# Redesigning a nanobody against a Rap1a/Tai family immunity protein

Target, a Rap1a/Tai family immunity protein from Erythrobacteraceae (possibly a single domain): MAVAQSTHTEPSFATAGDVLRTCRAESGSVNALICNGYIRGILRRDDLARWMNPTSAYVCEMPEGVTIGQILAVAVKYIDERPENWHFEGTSVALHGIKYAFCTAPSPQVELGD

Starting nanobody, numbered sequentially rather than by an antibody scheme: QVQLQESGGGLVQAGGSLRLSCAASGQTSSIYLMGWFRQAPGKEREFVALIIWSDGSTYYADSVQGRFTISRDNAETTVYLQMNSLKPEDTAVYYCAARARYSRDTFSYKDYWGQGTQVTVSS

A model of the two together, with the target as the first chain:
């Protein structure tokens, strides 16, 4: 693997660059597990806000069947493609990437949630 | 699959109290939160209170803060809404709601709703 080193660098989510570095770790690594928990936490906070007041959430409800791994991949891709954003606050950029992928219109899929 | 059954609604004078109950049955281990919403005639359903199942944290709509208390009984997967200092504006059908996870690997939820219980607060 050309760049794939499982570093012992301390995980961080302070900046978008930190999120990218931490979350590109190999599947099953400590950093990958920590990153999984990070994504779950920021989305859970957003979901709670939506439950209480739909206009308070930043992202939409995730479509049925969307996995944590898919959401993580989306967030990493968004950040990786935008190095000009790497110095910004990590959670804000990650959530924006998730919103960009799943919540911006027009979407080819029709959401028929009950 | 989760089923929710409300009880405890009724007619009460302004300033009075009622206690609503909601019992959950079925696959209750998947429940992530439970709560209460209400809908007055001609109005949209609005949030009242919720409790997070994992840590017991509670949240309230501004309109009921300080007057209503949500609580739970972990052994029976039941939530309660103690409603004090009731006002005519609290008149509504009260719905119990639960949000459950589909699986640990997805970030998708299923919402379950009770049939509702009428609360009427007279002047």
């Amino acid at each position: 693997m050309a760049v794939a080193q499982s570093t012992h660098t301390e995980p961080s989510f302070a900046t978008a660059g930190d999120v990218l570095r931490t979350c590109r770790a190999e599947s099953g690594s400590v950093n990958a597990l920590i990153c999984n928990g990070y994504i779950r936490g920021i989305l859970r906070r957003d979901d709670l806000a939506r439950w209480m007041n739909p206009t308070s959430a930043y992202v939409c409800e995730m479509p049925e069947g969307v996995t944590i791994g898919q959401i993580l991949a989306v967030a990493v891709k968004y950040i990786d493609e935008r190095p000009e954003n790497w110095h910004f606050e990590g959670t804000s950029v990650a959530l924006h990437g998730i919103k960009y992928a799943f919540c911006t219109a027009p979407s080819p899929q029709v959401e028929l949630g009950d | 699959q989760v089923q929710l059954q409300e009880s405890g609604g009724g007619l009460v004078q302004a300033g009075g109290s009622l206690r609503l109950s909601c019992a959950a049955s079925g696959q209750t281990s998947s429940i992530y939160l439970m709560g209460w919403f209400r809908q007055a005639p001609g109005k949209e359903r609005e949030f009242v209170a919720l409790i997070i199942w994992s840590d017991g944290s509670t949240y309230y709509a501004d309109s009921v803060q300080g007057r209503f208390t949500i609580s739970r009984d972990n052994a029976e997967t039941t939530v309660y809404l103690q409603m004090n200092s009731l006002k005519p504006e609290d008149t509504a059908v009260y719905y119990c709601a639960a949000r459950a996870r589909y699986s640990r690997d997805t970030f998708s939820y299923k919402d379950y709703w009770g049939q509702g219980t009428q609360v009427t607060v007279s002047s």

Every structure and outcome here comes from a prediction model, and no binding has been measured.

Round 1. Y32W + I52V changes the binder's Tyr32 in CDR1, which rests against target Arg44 and hydrogen-bonds to Asp47, and its Ile52 in CDR2, which touches target Leu48. The modelled interface improves, and this design becomes the parent. Trp32 lies across Arg44, Asp47 and Leu48, while Val52 keeps its contact and the binder's Leu33 now reaches Leu48 too. The broader ring may cover this helix better, although the swaps cannot be credited separately.

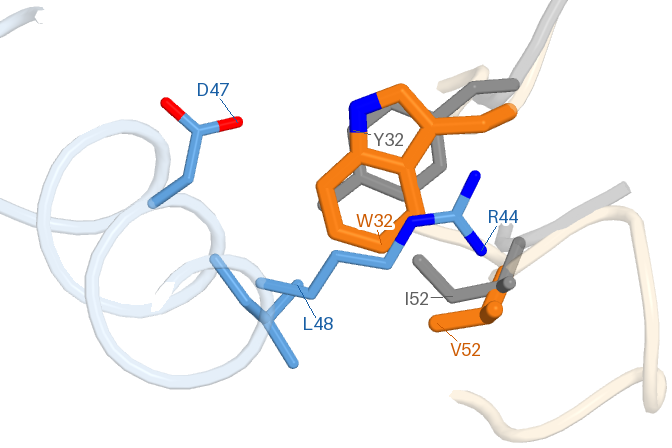
Y32W + I52V beside target Arg44, Asp47 and Leu48, with old side chains gray, new ones orange and target residues blue. Each close-up shows one of several predicted models, with close polar atoms joined by dashes; the discussion ignores those that don't recur across predictions.

Round 2. Y59F + D105S alters Tyr59 in CDR2, which lies on target Leu48 and Met52, and Asp105 in CDR3, whose backbone bonds to that of target Ile68. The predicted effect is neutral, so the parent stays. Phe59 keeps the same contacts, suggesting that the hydroxyl adds little. Ser105 loses the backbone bond and only grazes target Thr67 and Ile68.

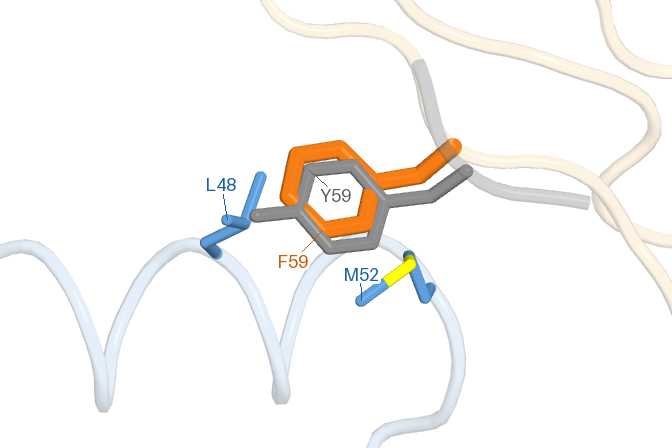
Y59F with target Leu48 and Met52.

Round 3. W32Y + Y109R takes the tryptophan off target Arg44, Asp47 and Leu48 and replaces CDR3's Tyr109, another neighbor of Asp47. The modelled interface deteriorates. Tyr32 makes only a hydrogen bond to Asp47, and Arg109 turns to form a salt bridge with target Glu61. The new charge pair apparently does not repay the lost aromatic packing.

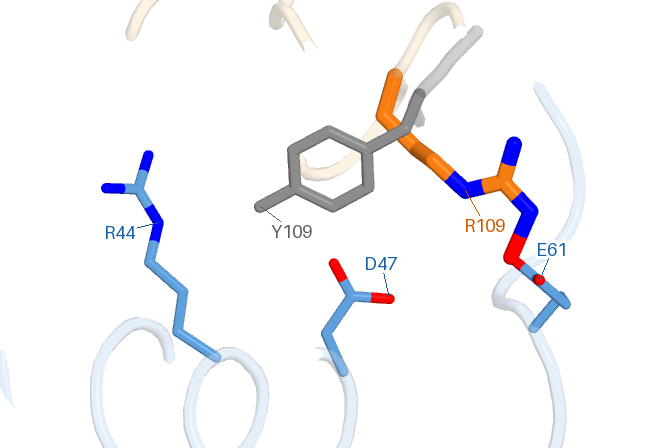
Y109R with target Arg44, Asp47 and Glu61.

Round 4. A97M + A98W enlarges two CDR3 alanines: Ala97 sits against target Trp51, and Ala98 just brushes it. The prediction hardly moves. Met97 stays on Trp51, which the binder's Asp111 and Trp113 now touch as well, but Trp98 finds no lasting partner. Binder Leu50 leaves target Leu48 and Met52, so the added bulk seems to trade some contacts for others.

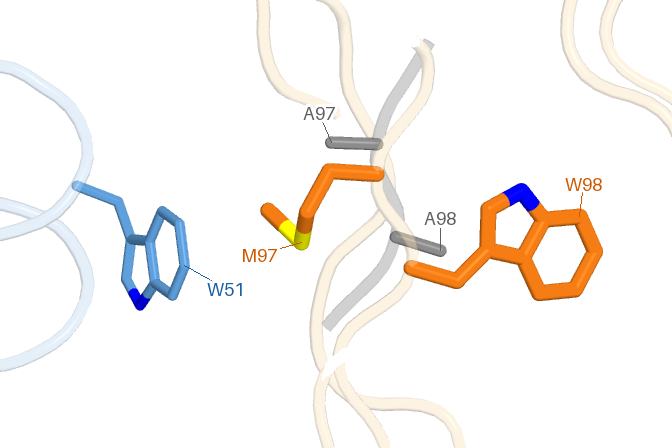
A97M + A98W with target Trp51.

Round 5. G35E puts an acid in place of CDR1's Gly35, which lies at the very edge of contact with target Trp51. The predicted effect is strongly negative. The model cannot place the binder with confidence, so there are no contacts to interpret. Plausibly, a charged side chain has neither room nor a partner beside the target's indole ring.

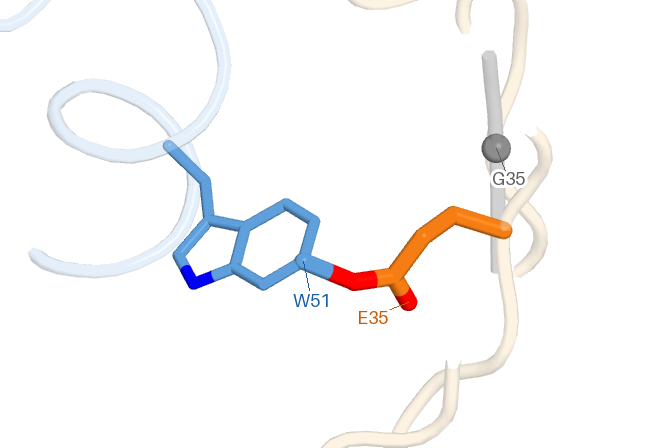
G35E with target Trp51.

Round 6. L50Y + F107W changes Leu50 in CDR2, which contacts target Leu48, Trp51 and Met52, and Phe107 in CDR3, which nestles among target Leu43, Arg44, Met62 and Ile68. The result is a poorer modelled interface. Trp107 extends to target Arg40 and Ile71, but Tyr50 loses Leu48, and the binder's Trp32 and Arg99 no longer lie against target Asp47. Either larger ring could be nudging the partners out of register.

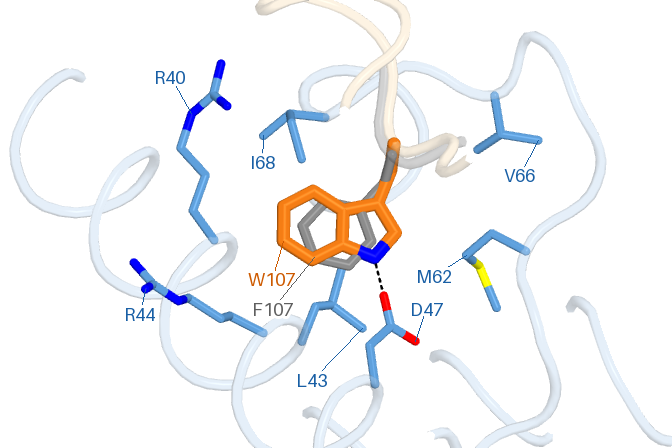
F107W among target Arg40, Leu43, Arg44, Asp47, Met62, Val66 and Ile68.

Round 7. S108T + D111R swaps CDR3's Ser108, hydrogen-bonded to the backbone of target Gly65, and Asp111, which sits near the like-charged target Glu61. The predicted effect is negative. Thr108 bonds to the backbone of target Pro63 instead, and Arg111 pairs with Glu61 and touches target Trp51. Meanwhile, binder Leu50 leaves Trp51, and binder Arg99 and Tyr109 lose their packing on target Asp47, which may outweigh the relief of repulsion.

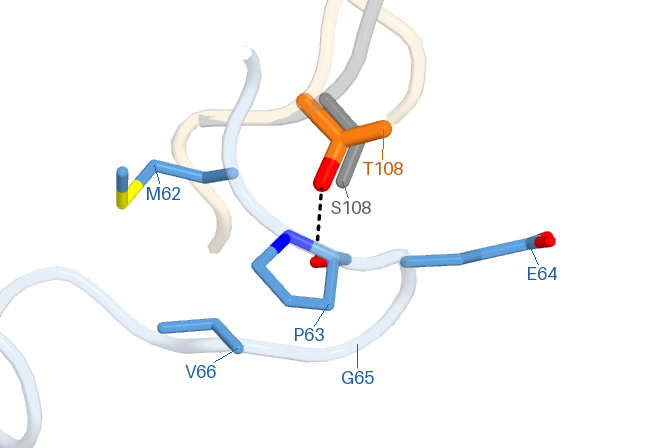
S108T beside the target loop from Met62 to Val66.

Round 8. G35N gives the binder's Gly35, on the fringe of target Trp51, a neutral polar side chain. The modelled interface deteriorates sharply. Asn35 both touches Trp51 and hydrogen-bonds to it, yet binder Leu33 loses target Leu48 and binder Leu50 loses target Met52. Since glutamate also fares badly here, lack of space is a likelier explanation than charge alone.

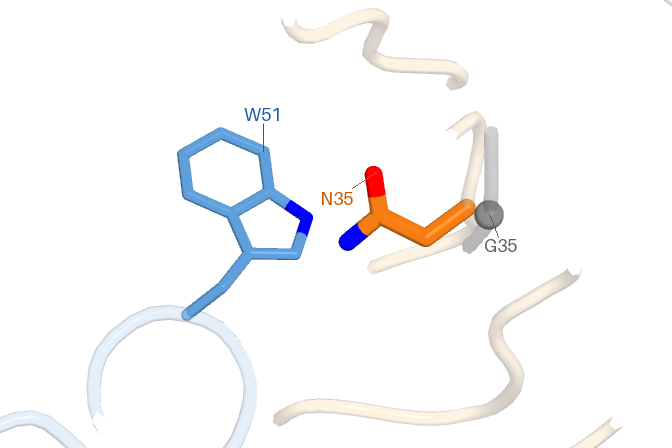
G35N with target Trp51.

Round 9. S108K replaces the binder serine that bonds to the backbone of target Gly65. The effect on the prediction is negative. Lys108 merely skims target Met62 and Glu64, with no salt bridge, and binder Phe107 loses its backbone bond to target Val66. A long side chain probably keeps CDR3 from settling against this loop.

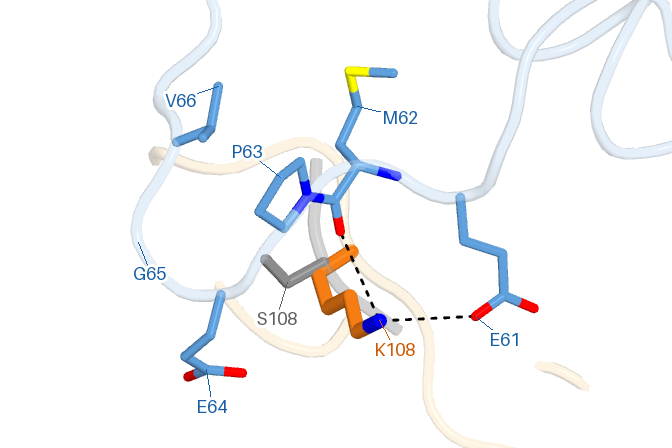
S108K beside the target loop from Glu61 to Val66.

Round 10. L33A + D111H shortens CDR1's Leu33, which spans target Leu48 and Trp51, and replaces the binder acid near target Glu61. Again the modelled interface deteriorates. His111 hydrogen-bonds to Glu61 and binder Asp55 pairs with target Arg44, but Ala33 reaches only Trp51, which binder Ala97 no longer touches. Thinner hydrophobic packing is a plausible cause, though neither swap is isolated.

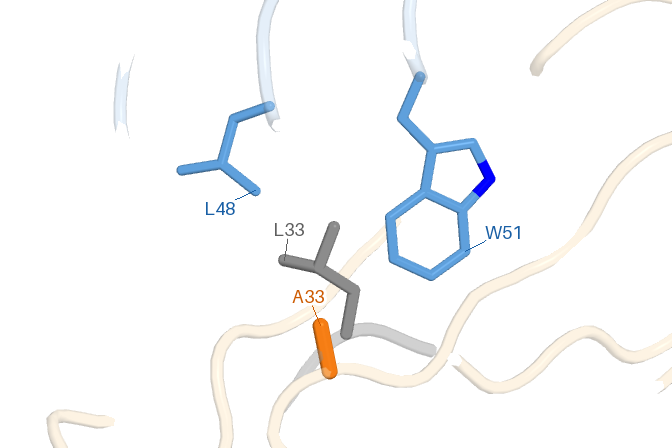
L33A with target Leu48 and Trp51.

Round 11. Y59W + R99A changes the binder tyrosine on target Leu48 and Met52, along with CDR3's Arg99, which lies against target Asp47 and Trp51 and forms salt bridges with Asp47 and Glu61. A large deterioration follows in the model. Trp59 keeps the tyrosine's contacts, whereas Ala99 retains only Trp51. The missing salt bridges are the main suspect, even though alanine removes a positive charge near target Arg50.

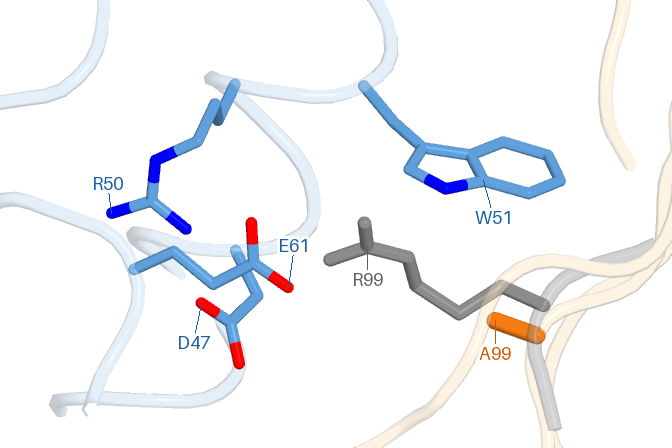
R99A with target Asp47, Arg50, Trp51 and Glu61.

Round 12. L50T puts a smaller, polar residue in place of the binder leucine touching target Leu48, Trp51 and Met52. The predicted effect is positive, making this the new parent. Thr50 gives up Leu48 and Met52 but stays against Trp51 and hydrogen-bonds to it. A compact hydroxyl-bearing side chain probably suits an indole, which has both a nonpolar face and an NH donor.

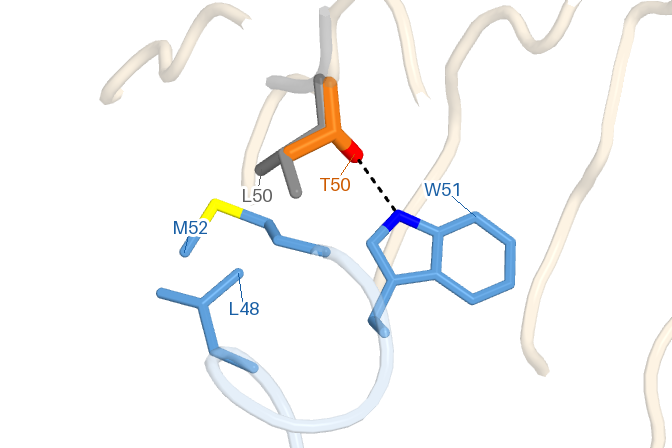
L50T with target Leu48, Trp51 and Met52.

Round 13. F107D replaces the binder ring that now touches target Arg40, Leu43, Met62, Ile68 and Ile71, and whose backbone bonds to Val66. The modelled interface is about as good as before, and the parent stays. Asp107 keeps Leu43, Met62 and Ile68 but loses the backbone bond, while binder Arg99 settles closer against target Asp47. The contacts do not explain why an acid is tolerated in so nonpolar a spot, though nearby target arginines may help.

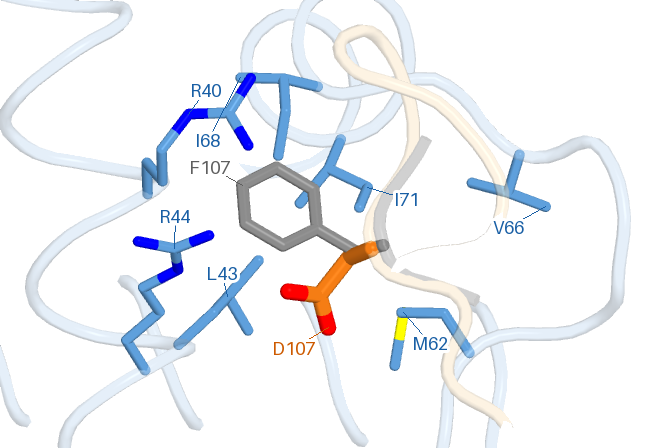
F107D among target Arg40, Leu43, Arg44, Met62, Val66, Ile68 and Ile71.

Round 14. A100V + F107D makes the same swap of that well-packed phenylalanine and also changes CDR3's Ala100, which has no stable contact with the target. The modelled interface improves, and both swaps pass into the parent. Val100 makes no stable contact either, and Asp107 touches target Leu43 and Met62. Because F107D alone was neutral, the gain appears to need valine, perhaps in combination with the aspartate. The contacts offer no explanation, but a branched side chain might steady the loop.

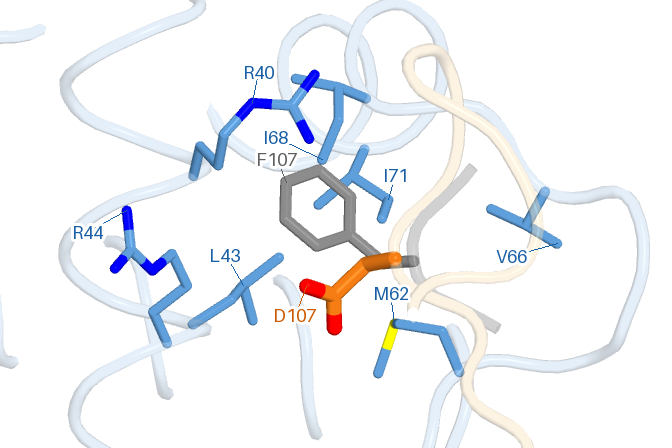
F107D, made here alongside A100V, among target Arg40, Leu43, Arg44, Met62, Val66, Ile68 and Ile71.

Round 15. L33F + R99Y places aromatics at binder Leu33, on target Leu48 and Trp51, and at binder Arg99, the partner of target Asp47 and Glu61. The predicted effect is heavily negative. Phe33 keeps the leucine's contacts, and Tyr99 hydrogen-bonds to Asp47 but cannot form salt bridges. Binder Trp32 and Tyr109 also lose contacts with Asp47. Together with round 11, this suggests that position 99 needs its positive charge.

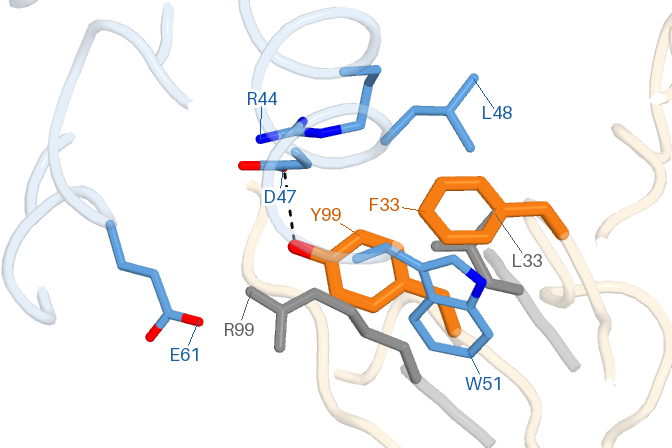
L33F + R99Y with target Arg44, Asp47, Leu48, Trp51 and Glu61.

Round 16. S108T adds a methyl group to binder Ser108, which in this parent only brushes the target loop from Met62 to Gly65. The modelled interface is essentially unchanged. Thr108 remains peripheral, while binder Asp107 trades target Leu43 and Met62 for Ile68 and a salt bridge with Arg40. This tolerance hints that D111R caused the loss in round 7, although the parent was different then.

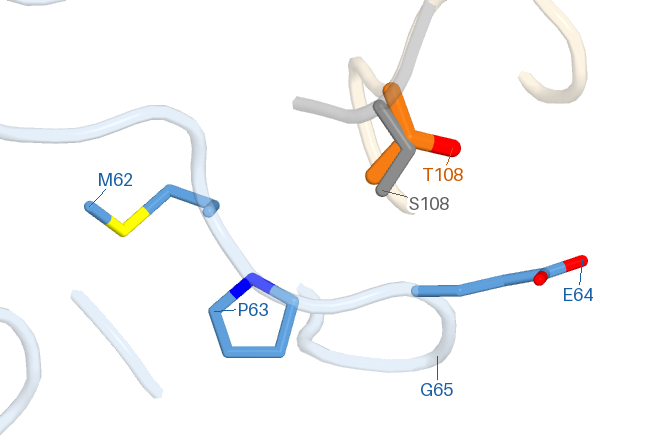
S108T beside target Met62, Pro63, Glu64 and Gly65.

Round 17. L33D + G35E puts acids at binder Leu33, which covers target Leu48 and Trp51, and at Gly35, which grazes Trp51. The modelled interface deteriorates badly. The binder adopts a different pose, in which neither acid holds a contact with the target. G35E was already damaging alone, so the cost of charging position 33 cannot be read off.

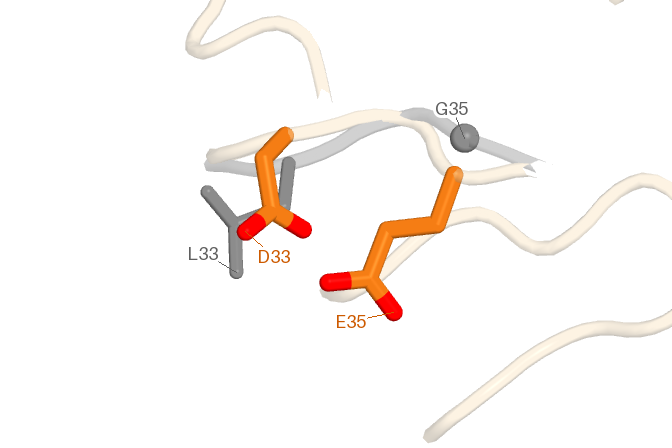
L33D + G35E, with the old binder laid onto the new pose and no target residue close enough to draw.

Round 18. L33T shortens the same binder leucine that bridges target Leu48 and Trp51. The predicted effect is negative. Thr33 keeps Trp51 but falls short of Leu48, just as alanine did. This single swap supports the idea that position 33 needs enough nonpolar reach to cover both.

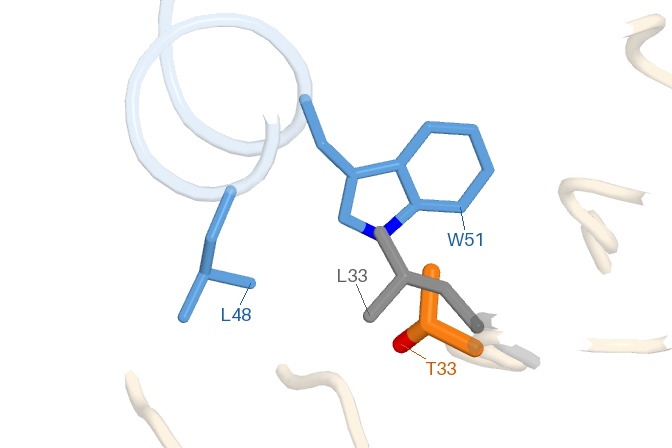
L33T with target Leu48 and Trp51.

Round 19. T50E + R104K changes binder Thr50, hydrogen-bonded to target Trp51, and CDR3's Arg104, which has a hydrogen bond involving the backbone with target Arg40. The prediction deteriorates greatly, and no reliable pose emerges. Burying an acid beside Trp51 seems more disruptive than exchanging one basic residue for another, but the swaps are not tested apart.

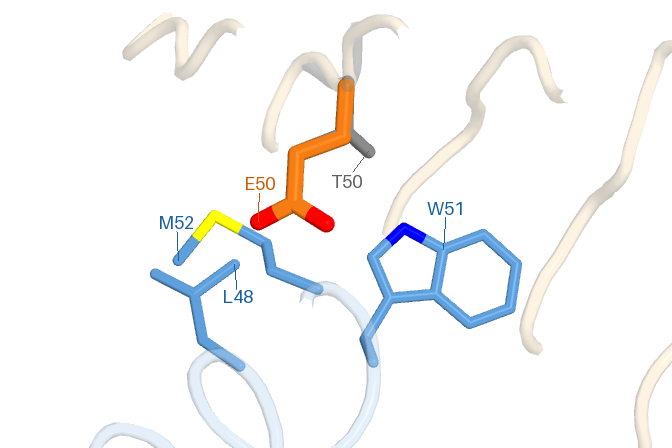
T50E laid onto the parent's pose, with target Leu48, Trp51 and Met52.

The best design is the parent from round 14, carrying Y32W + L50T + I52V + A100V + F107D. Its modelled interface is confident and far better than the starting one.

Final nanobody: QVQLQESGGGLVQAGGSLRLSCAASGQTSSIWLMGWFRQAPGKEREFVATIVWSDGSTYYADSVQGRFTISRDNAETTVYLQMNSLKPEDTAVYYCAARVRYSRDTDSYKDYWGQGTQVTVSS

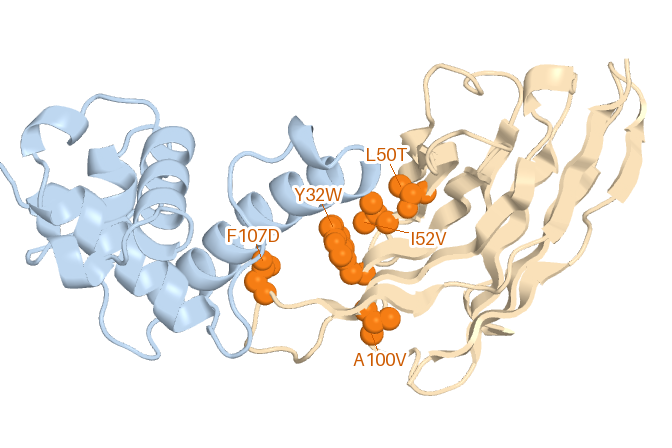
The final complex, with the target pale blue, the binder pale orange and side chains that differ from the start as orange spheres.

The predictions favor a binder that fits snugly around the target helix bearing Asp47, Leu48, Trp51 and Met52. On the binder, that means leucine at 33 to span Leu48 and Trp51, threonine at 50 to hydrogen-bond to Trp51, and glycine at 35, probably to leave room. Framework Phe37 and Phe47, with Val52, Tyr59 and Ala97, complete this largely nonpolar surface. Target Asp47 and Glu61 appear to want arginine at binder position 99, with the aromatic Trp32 and Tyr109 also meeting Asp47.

The rest of CDR3 is more forgiving in the models. Position 107 accepts phenylalanine or aspartate, the latter favored alongside Val100, and position 108 takes serine or threonine. The predictions argue against acids close to target Trp51, a shortened residue at 33, lysine at 108 and removal of Arg99. They also give no reason to chase further polar contacts with target Glu61, since every design that adds one fares worse.